User: The target is prostate and testis expressed protein 4 from Hystricomorpha: MGVLAQVRHKQGLDKKGSEKIHTSEHPVKKMYTLLLLSFSLLGLREVRSLRCNTCIYSQQSRCMQGEGFCLAKNDEACATIYYYKSNEHLYSTHMCKYRCKEEHGRRGDLMRVTMCCYKNLCNIA

The starting binder is a nanobody: QVQLQESGGGLVQPGGSLRLSCAASGLTNSIRFMGWFRQAPGKEREFVAMISRSSGTTDYADSVKGRFTISRDNGKNTVYLQMDSLKPEDTAVYYCAAITLRVSPGGRQRVEFSWGQGTQVTVSS

The predicted pose of the binder on its target:
Amino acid sequence: MGVLAQVRHKQGLDKKGSEKIHTSEHPVKKMYTLLLLSFSLLGLREVRSLRCNTCIYSQQSRCMQGEGFCLAKNDEACATIYYYKSNEHLYSTHMCKYRCKEEHGRRGDLMRVTMCCYKNLCNIA
Amino acid sequence: QVQLQESGGGLVQPGGSLRLSCAASGLTNSIRFMGWFRQAPGKEREFVAMISRSSGTTDYADSVKGRFTISRDNGKNTVYLQMDSLKPEDTAVYYCAAITLRVSPGGRQRVEFSWGQGTQVTVSS
């Protein structure tokens, strides 16, 4: 919903509450109603750029270095990669990640967990 | 929270087999991975095997590939570790682990590890 059209609805009072809202008697009002529906449908179906957090290094829910954001390209999701030693979180990284898959792996004696999410800025430090 | 209950450990001769089980209870819908780690006396806990809840994809430590098989019970939150061709170096306490994802109302994601109590596996020549 990028532009809010200024609409003034001046319709008479409904009698007894059960009456439906008239579709417009005027060609202009009917067209304006269709334009509003069209904008709503476009807003619902608009291709949205997925925005993700970036961070080179985060600890204790704070980005310590490289805080920013990226716009996910096709086939990218927002990702967080968590690094643990045993069950103690050491640090995380946050990025737009190509073909992100939820996965577990290892980096030396560190455990690595990748999580993916698909809402704007969902990969919060 | 998630609670993990392990079973199936014991004493076995080299070349023998054991099957470990781990049943998860509690907030099990948060589980994203389940698997096994082990800890020999005087050593750090090390990864053995992991299975993804959503995809069923498995991962194994190099030391157990071809000998151990991780699987899960369909529709239940139970995972199994079939251990074949056991060697004395497989002697350890085996811990079930669950990797959970918690999403707060603000969309913040938290990855947590839950651990079982451990079950002893002893391979004695």
């Amino acid at each position: 919903m990028g532009v809010l059209a200024q609409v003034r609805h001046k319709q008479g009072l409904d009698k007894k509450g059960s009456e439906k809202i008239h579709t417009s008697e005027h060609p202009v009002k009917k067209m304006y109603t269709l334009l509003l529906l069209s904008f709503s449908l476009l807003g619902l179906r608009e291709v949205r750029s997925l925005r993700c957090n970036t961070c080179i290094y985060s600890q204790q829910s704070r980005c310590m270095q490289g805080e920013g954001f990226c716009l996910a390209k096709n086939d990218e999701a927002c990702a967080t990669i968590y690094y643990y030693k045993s069950n103690e979180h050491l640090y995380s990284t946050h990025m737009c990640k190509y073909r992100c898959k939820e996965e577990h792996g290892r980096r030396g004696d560190l455990m690595r967990v990748t999580m993916c999410c698909y809402k704007n800025l969902c990969n919060i430090a | 929270q998630v609670q993990l209950q392990e079973s199936g450990g014991g004493l076995v001769q080299p070349g023998g087999s054991l099957r470990l089980s781990c049943a998860a209870s509690g907030l099990t819908n948060s589980i994203r991975f389940m698997g096994w780690f082990r800890q020999a006396p005087g050593k750090e806990r090390e990864f053995v095997a992991m299975i993804s809840r959503s995809s069923g994809t498995t991962d194994y430590a190099d030391s157990v590939k071809g000998r151990f098989t991780i699987s899960r019970d369909n529709g239940k939150n139970t995972v199994y570790l079939q251990m074949d061709s056991l060697k004395p170096e497989d002697t350890a306490v085996y811990y079930c682990a669950a990797i959970t994802l918690r999403v707060s109302p603000g969309g913040r994601q938290r990855v947590e590890f839950s651990w079982g109590q451990g079950t002893q596996v002893t391979v004695s020549s």

Where do they meet?

Advisor: The site lies mainly on the target's strands. Tyr82, Tyr84, Met111, Val113 and Met115 form a largely hydrophobic surface, with the polar Glu102 and His104 nearby and a C-terminal tail that includes Cys122, Ile124 and Ala125. The binder's CDR3 lies along the hydrophobic surface and tail, CDR1 and CDR2 face the polar patch, and framework residues add further contacts. Numbering is sequential along each chain and follows no antibody scheme. All structures and outcomes here are computed predictions, plausible but untested by experiment.

User: Would V111I likely compromise the binder's hold on the target?

Advisor: Unlikely; the hold is predicted to tighten, and this design becomes the template, the basis for further mutations. In CDR3, Val111 rests against target Tyr82, Tyr84 and Met115, with a backbone hydrogen bond to Tyr84. Isoleucine keeps only the Tyr82 contact, so local packing does not explain the gain. New hydrogen bonds elsewhere may contribute, from binder Ser54 to target Glu102 and binder Asp59 to target His104.

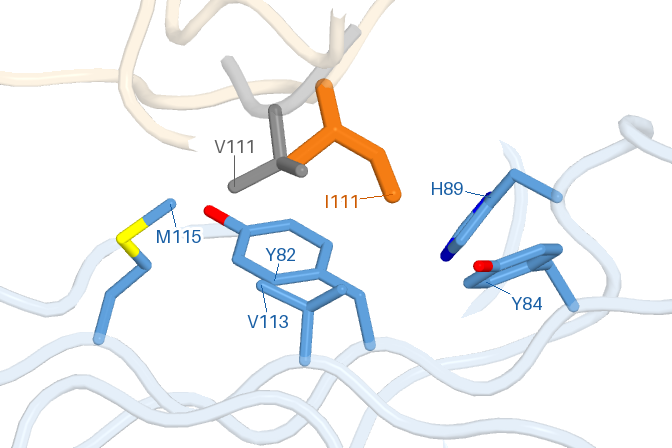
V111I, with the old side chain in gray, the new one in orange, and target residues including Tyr82, Tyr84 and Met115 in blue. Only one of the repeated predictions is pictured each time, with dashes for its possible hydrogen bonds; the text counts only contacts that most of the models share.

User: Does Q109F give better affinity than the template has?

Advisor: No, predicted affinity is poorer, so Gln109 stays. This CDR3 glutamine only grazes target Tyr82 and the tail, and phenylalanine likewise just brushes target Ser61, Tyr82 and Ala125. The ring seems to add hydrophobic bulk without finding a surface to cover.

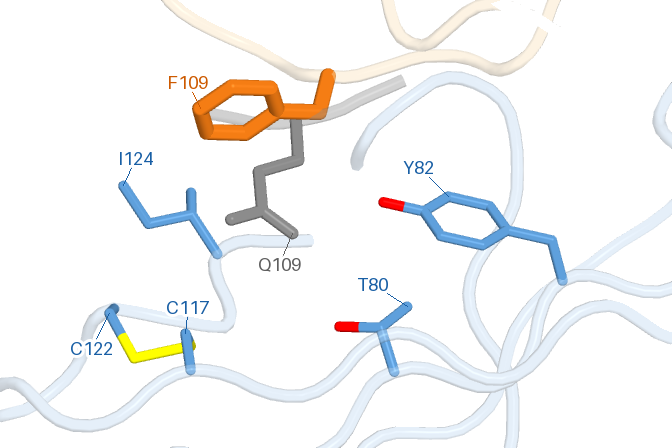
Q109F with target Tyr82, Cys117, Cys122 and Ile124.

User: Were the binder to carry F113L, how would it fare?

Advisor: It is expected to fare worse than the template, which keeps Phe113. This CDR3 ring lies against target Tyr84 and Asn87, whereas leucine keeps Asn87 but trades Tyr84 for Met111. That suggests the aromatic pairing with the tyrosine is worth more than the replacement contact.

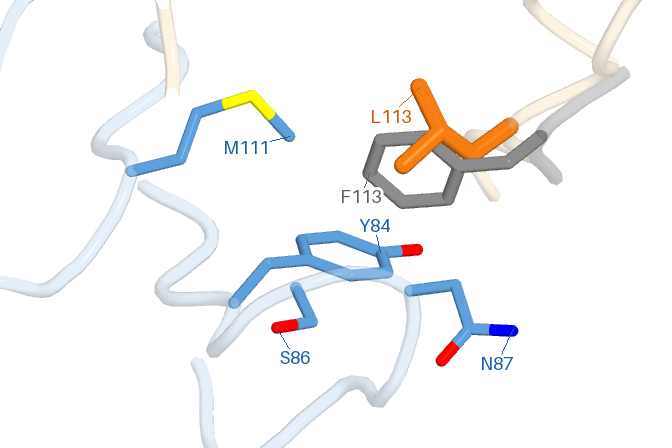
F113L with target Tyr84, Asn87 and Met111.

User: Would you expect I99F to loosen the hold?

Advisor: Yes, the modelled hold loosens greatly, and the mutation is dropped. Ile99 in CDR3 touches target Tyr84, and phenylalanine also reaches target Met111 and Val113. However, the hydrogen bonds from binder Ser54 and Asp59 to the polar patch disappear. The larger ring may push the rest of the interface out of position.

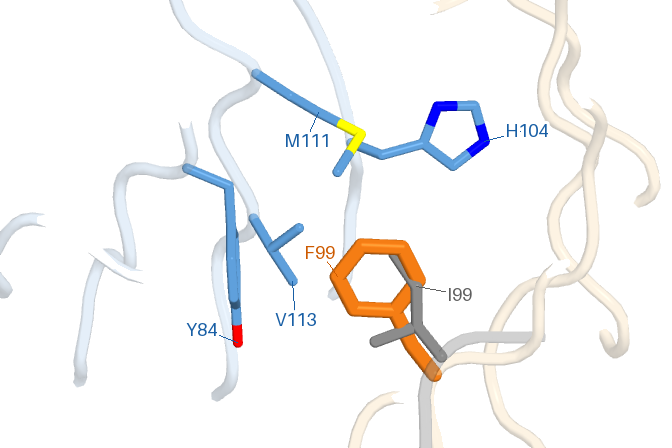
I99F with target Tyr84, Met111 and Val113.

User: Is I99T likely to compromise the hold?

Advisor: Yes, severely in the prediction, so Ile99 remains. The smaller, polar threonine gives up target Tyr84 and finds no lasting partner. Taken with the phenylalanine result, this suggests the position suits a medium-sized hydrophobic side chain.

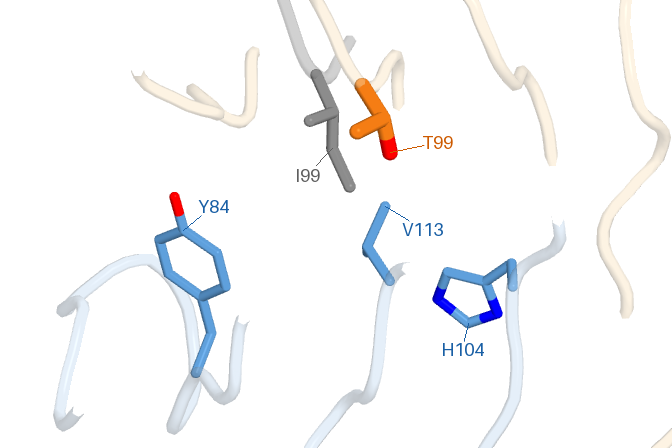
I99T with target Tyr84, His104 and Val113.

User: Does I111F improve on the template's affinity?

Advisor: No, computed affinity is far poorer, and Ile111 is retained. Where isoleucine touches target Tyr82, phenylalanine adds Tyr84, Val113 and Met115, plus a backbone hydrogen bond to Tyr84. Elsewhere, binder Asp62 loses its salt bridge to target Arg106, and binder Phe33 and Phe47 lose target Met115 and Met111, respectively. Making room for the ring apparently costs more than it returns.

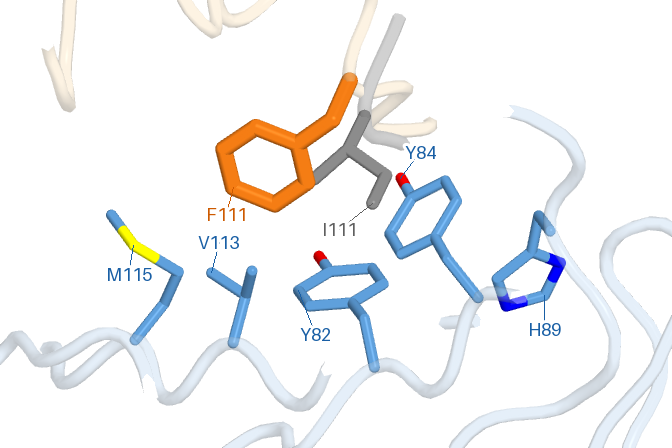
I111F with target Tyr82, Tyr84, Val113 and Met115.

User: How would the binder fare with S55H?

Advisor: It is predicted to be on par with the template, which stays unchanged. Serine and histidine at this CDR2 position both merely skim target Glu102, so neither appears to contribute much.

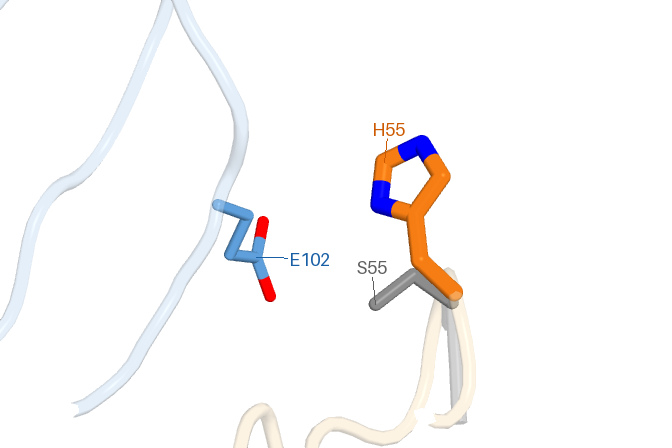
S55H with target Glu102.

User: Would you expect S52Q to loosen the hold?

Advisor: No, the predicted hold tightens, and S52Q joins the template. Ser52 in CDR2 hardly reaches target Glu102, while the longer glutamine hydrogen-bonds to that residue's backbone. CDR3 also engages more closely: Gln109 meets target Cys117 and pairs backbone to backbone with target Cys122, and Arg110 settles against target Ile124. These gains seem to outweigh some lost packing on target Met111 and Met115.

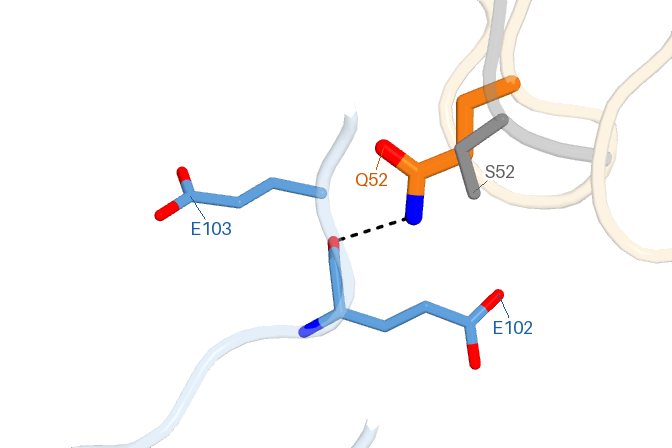
S52Q with target Glu102 and Glu103.

User: How does the reversion I111V compare with this template in affinity?

Advisor: It falls far short in the prediction, so isoleucine stays. In this template, binder Ile111 contacts target Tyr82, Tyr84, Val113 and Met115, and its backbone hydrogen-bonds to Tyr82. Valine keeps only the packing on Tyr82 and Met115, and binder Arg110 loses contacts with the target's tail. Isoleucine's extra carbon probably helps span the hydrophobic surface.

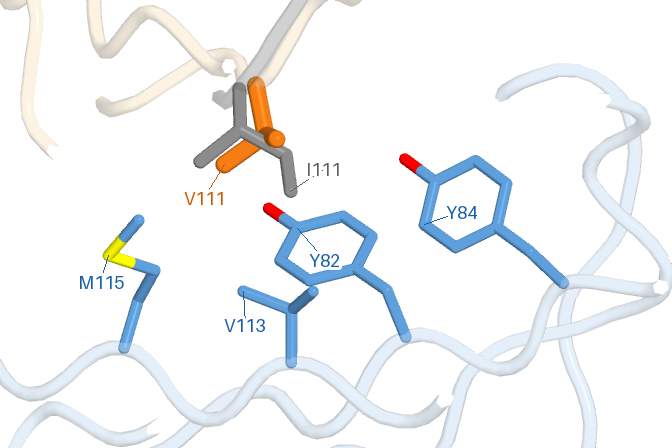
I111V with target Tyr82, Tyr84, Val113 and Met115.

User: Would N29S likely compromise the hold?

Advisor: Unlikely; the modelled hold stays about the same, and the mutation is not carried forward. Neither asparagine nor serine at this CDR1 position touches the target consistently.

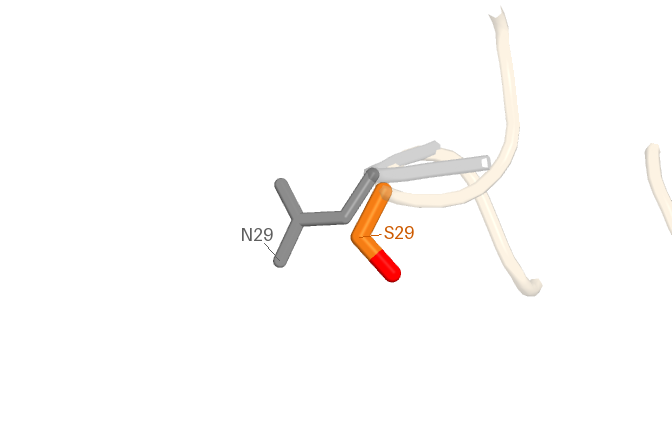
N29S, with no target residue close enough to be drawn.

User: Does R53W give better affinity than the template has?

Advisor: No, predicted affinity is about equal, so Arg53 stays. Although it sits beside Gln52 in CDR2, neither it nor tryptophan makes a stable target contact, which probably explains why such different chemistry is tolerated.

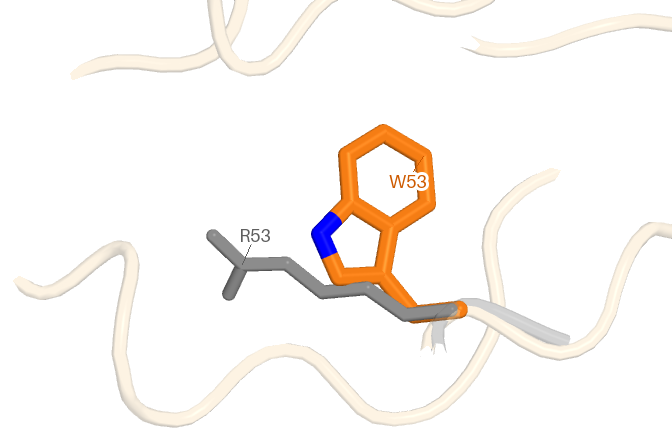
R53W, with no target residue near enough to show.

User: Were the binder to carry R110M, how would it fare?

Advisor: The prediction puts it below the template, which keeps Arg110. This CDR3 arginine lies against target Ile124 and hydrogen-bonds to the backbone of Ala125. Methionine's side chain cannot donate that bond and only brushes target Tyr82. Binder Arg108 and Gln109 lose contacts too, suggesting that Arg110 holds this stretch against the target's tail.

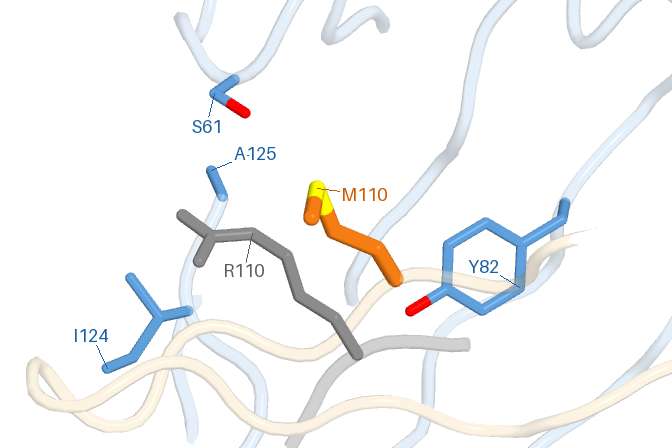
R110M with target Tyr82, Ile124 and Ala125.

User: Would you expect R32L to loosen the hold?

Advisor: Yes, it is predicted to loosen sharply, so Arg32 remains. This CDR1 arginine rests on target Glu102 and forms a salt bridge with it, which uncharged leucine cannot do. The leucine design cannot be placed reliably on the target, so its contacts are unknown, but the charge pair is plausibly an anchor.

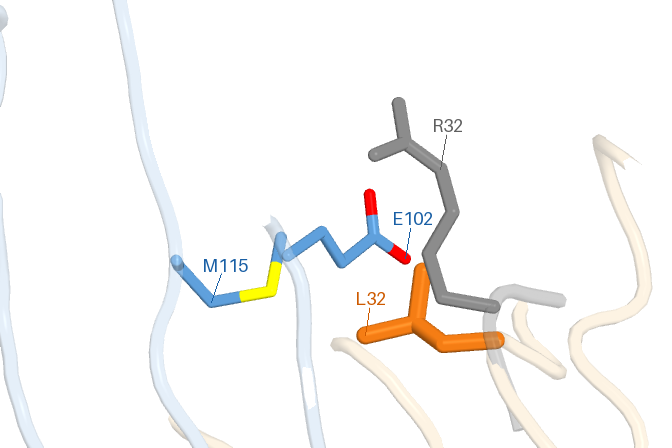
R32L with target Glu102 and Met115.

User: How does M50H compare with the template in affinity?

Advisor: Its computed affinity falls far short, and Met50 is kept. This CDR2 methionine sits against target His104, and histidine preserves the contact while adding a hydrogen bond. Yet binder Asp59 loses its packing on His104, and binder Gln109 and Arg110 exchange tail contacts for hydrogen bonds to target Tyr82 and Ser61. A rigid, polar ring may fit less well here than a flexible, nonpolar chain.

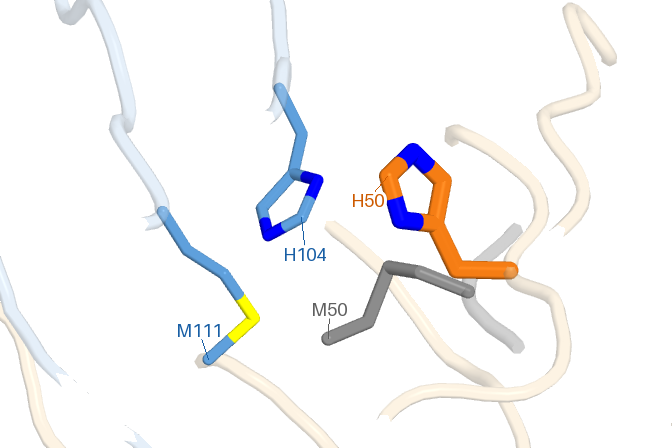
M50H with target His104 and Met111.

User: Would R108G likely compromise the hold?

Advisor: Unlikely; the hold is expected to tighten, and R108G enters the template. Arg108 in CDR3 leans on target Ile124, whereas glycine only grazes target Cys122 and Ile124. The contacts do not explain the gain, though glycine's backbone freedom might let the loop sit with less strain.

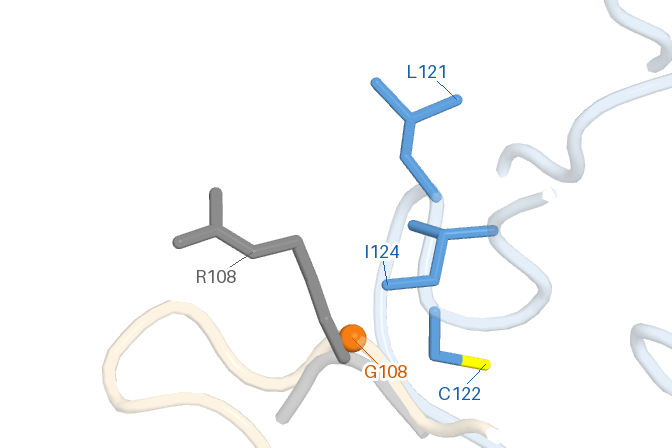
R108G with target Leu121, Cys122 and Ile124.

User: Does I111V give better affinity on this template?

Advisor: No, predicted affinity is poorer, so Ile111 stays. Valine now preserves the backbone hydrogen bond to target Tyr82, along with packing on Tyr82 and Met115, but it again loses Tyr84 and Val113. This supports the idea that side-chain reach matters here.

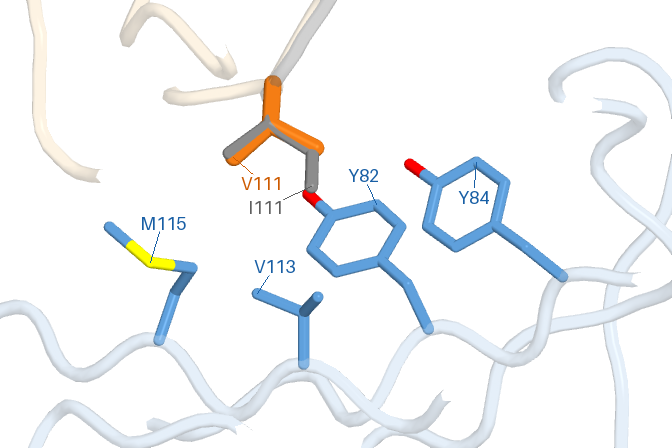
I111V with target Tyr82, Tyr84, Val113 and Met115.

User: How would the binder fare with G108I?

Advisor: It is predicted to fare far worse, and Gly108 remains. Isoleucine turns glycine's light touch on target Ile124 into firmer packing. However, binder Arg110 loses its contact with Ile124 and its bond to target Ala125, and binder Ile111 loses its backbone bond to target Tyr82. A branched side chain may restrict the loop and displace its neighbors.

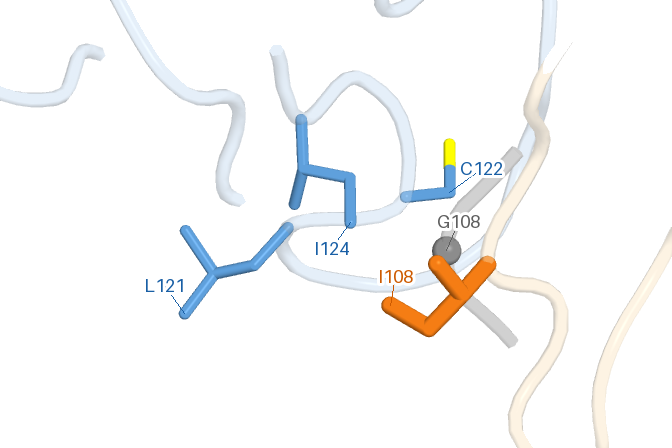
G108I with target Leu121, Cys122 and Ile124.

User: Which design is best overall?

Advisor: The design carrying S52Q, R108G and V111I, which is predicted to bind far better than the starting nanobody, with a confidently modelled interface. Its sequence is: QVQLQESGGGLVQPGGSLRLSCAASGLTNSIRFMGWFRQAPGKEREFVAMIQRSSGTTDYADSVKGRFTISRDNGKNTVYLQMDSLKPEDTAVYYCAAITLRVSPGGGQRIEFSWGQGTQVTVSS

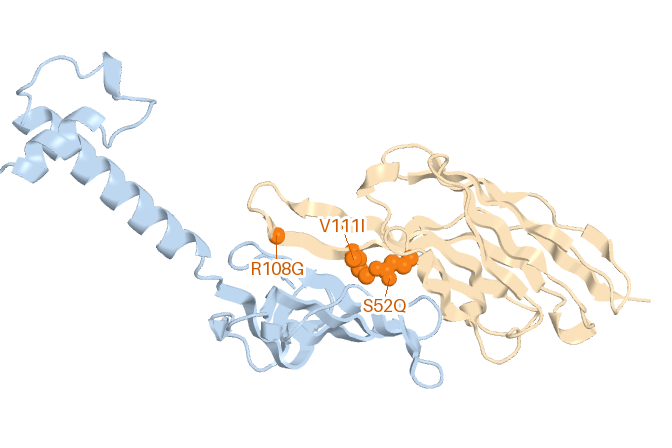
The whole final complex, with the target in pale blue, the binder in pale orange and the side chains that differ from the start as orange spheres.

User: What does this target want from a binder?

Advisor: On the hydrophobic surface, the predictions favor nonpolar side chains of closely matched size. Binder position 111 does best with isoleucine, which spans target Tyr82, Tyr84, Val113 and Met115; valine seems too short and phenylalanine too bulky. Binder position 99 also prefers isoleucine, and position 113 prefers phenylalanine to leucine beside target Tyr84.

At the polar patch, they favor binder Arg32 for a salt bridge to target Glu102, binder Gln52 to reach that residue's backbone, and flexible binder Met50 against target His104. Binder Phe33, Phe47 and Asp59 also surround that histidine, though no mutation tests them. At the tail, they favor polar Gln109 and Arg110 in the binder, both making hydrogen bonds to the target's backbone, preceded by glycine at 108.

The substitutions at binder positions 29, 53 and 55 make little predicted difference. The predictions argue against replacing Arg32 or Arg110 with nonpolar residues, and against side chains at 50, 99, 108 or 111 that gain local contacts while disturbing those elsewhere.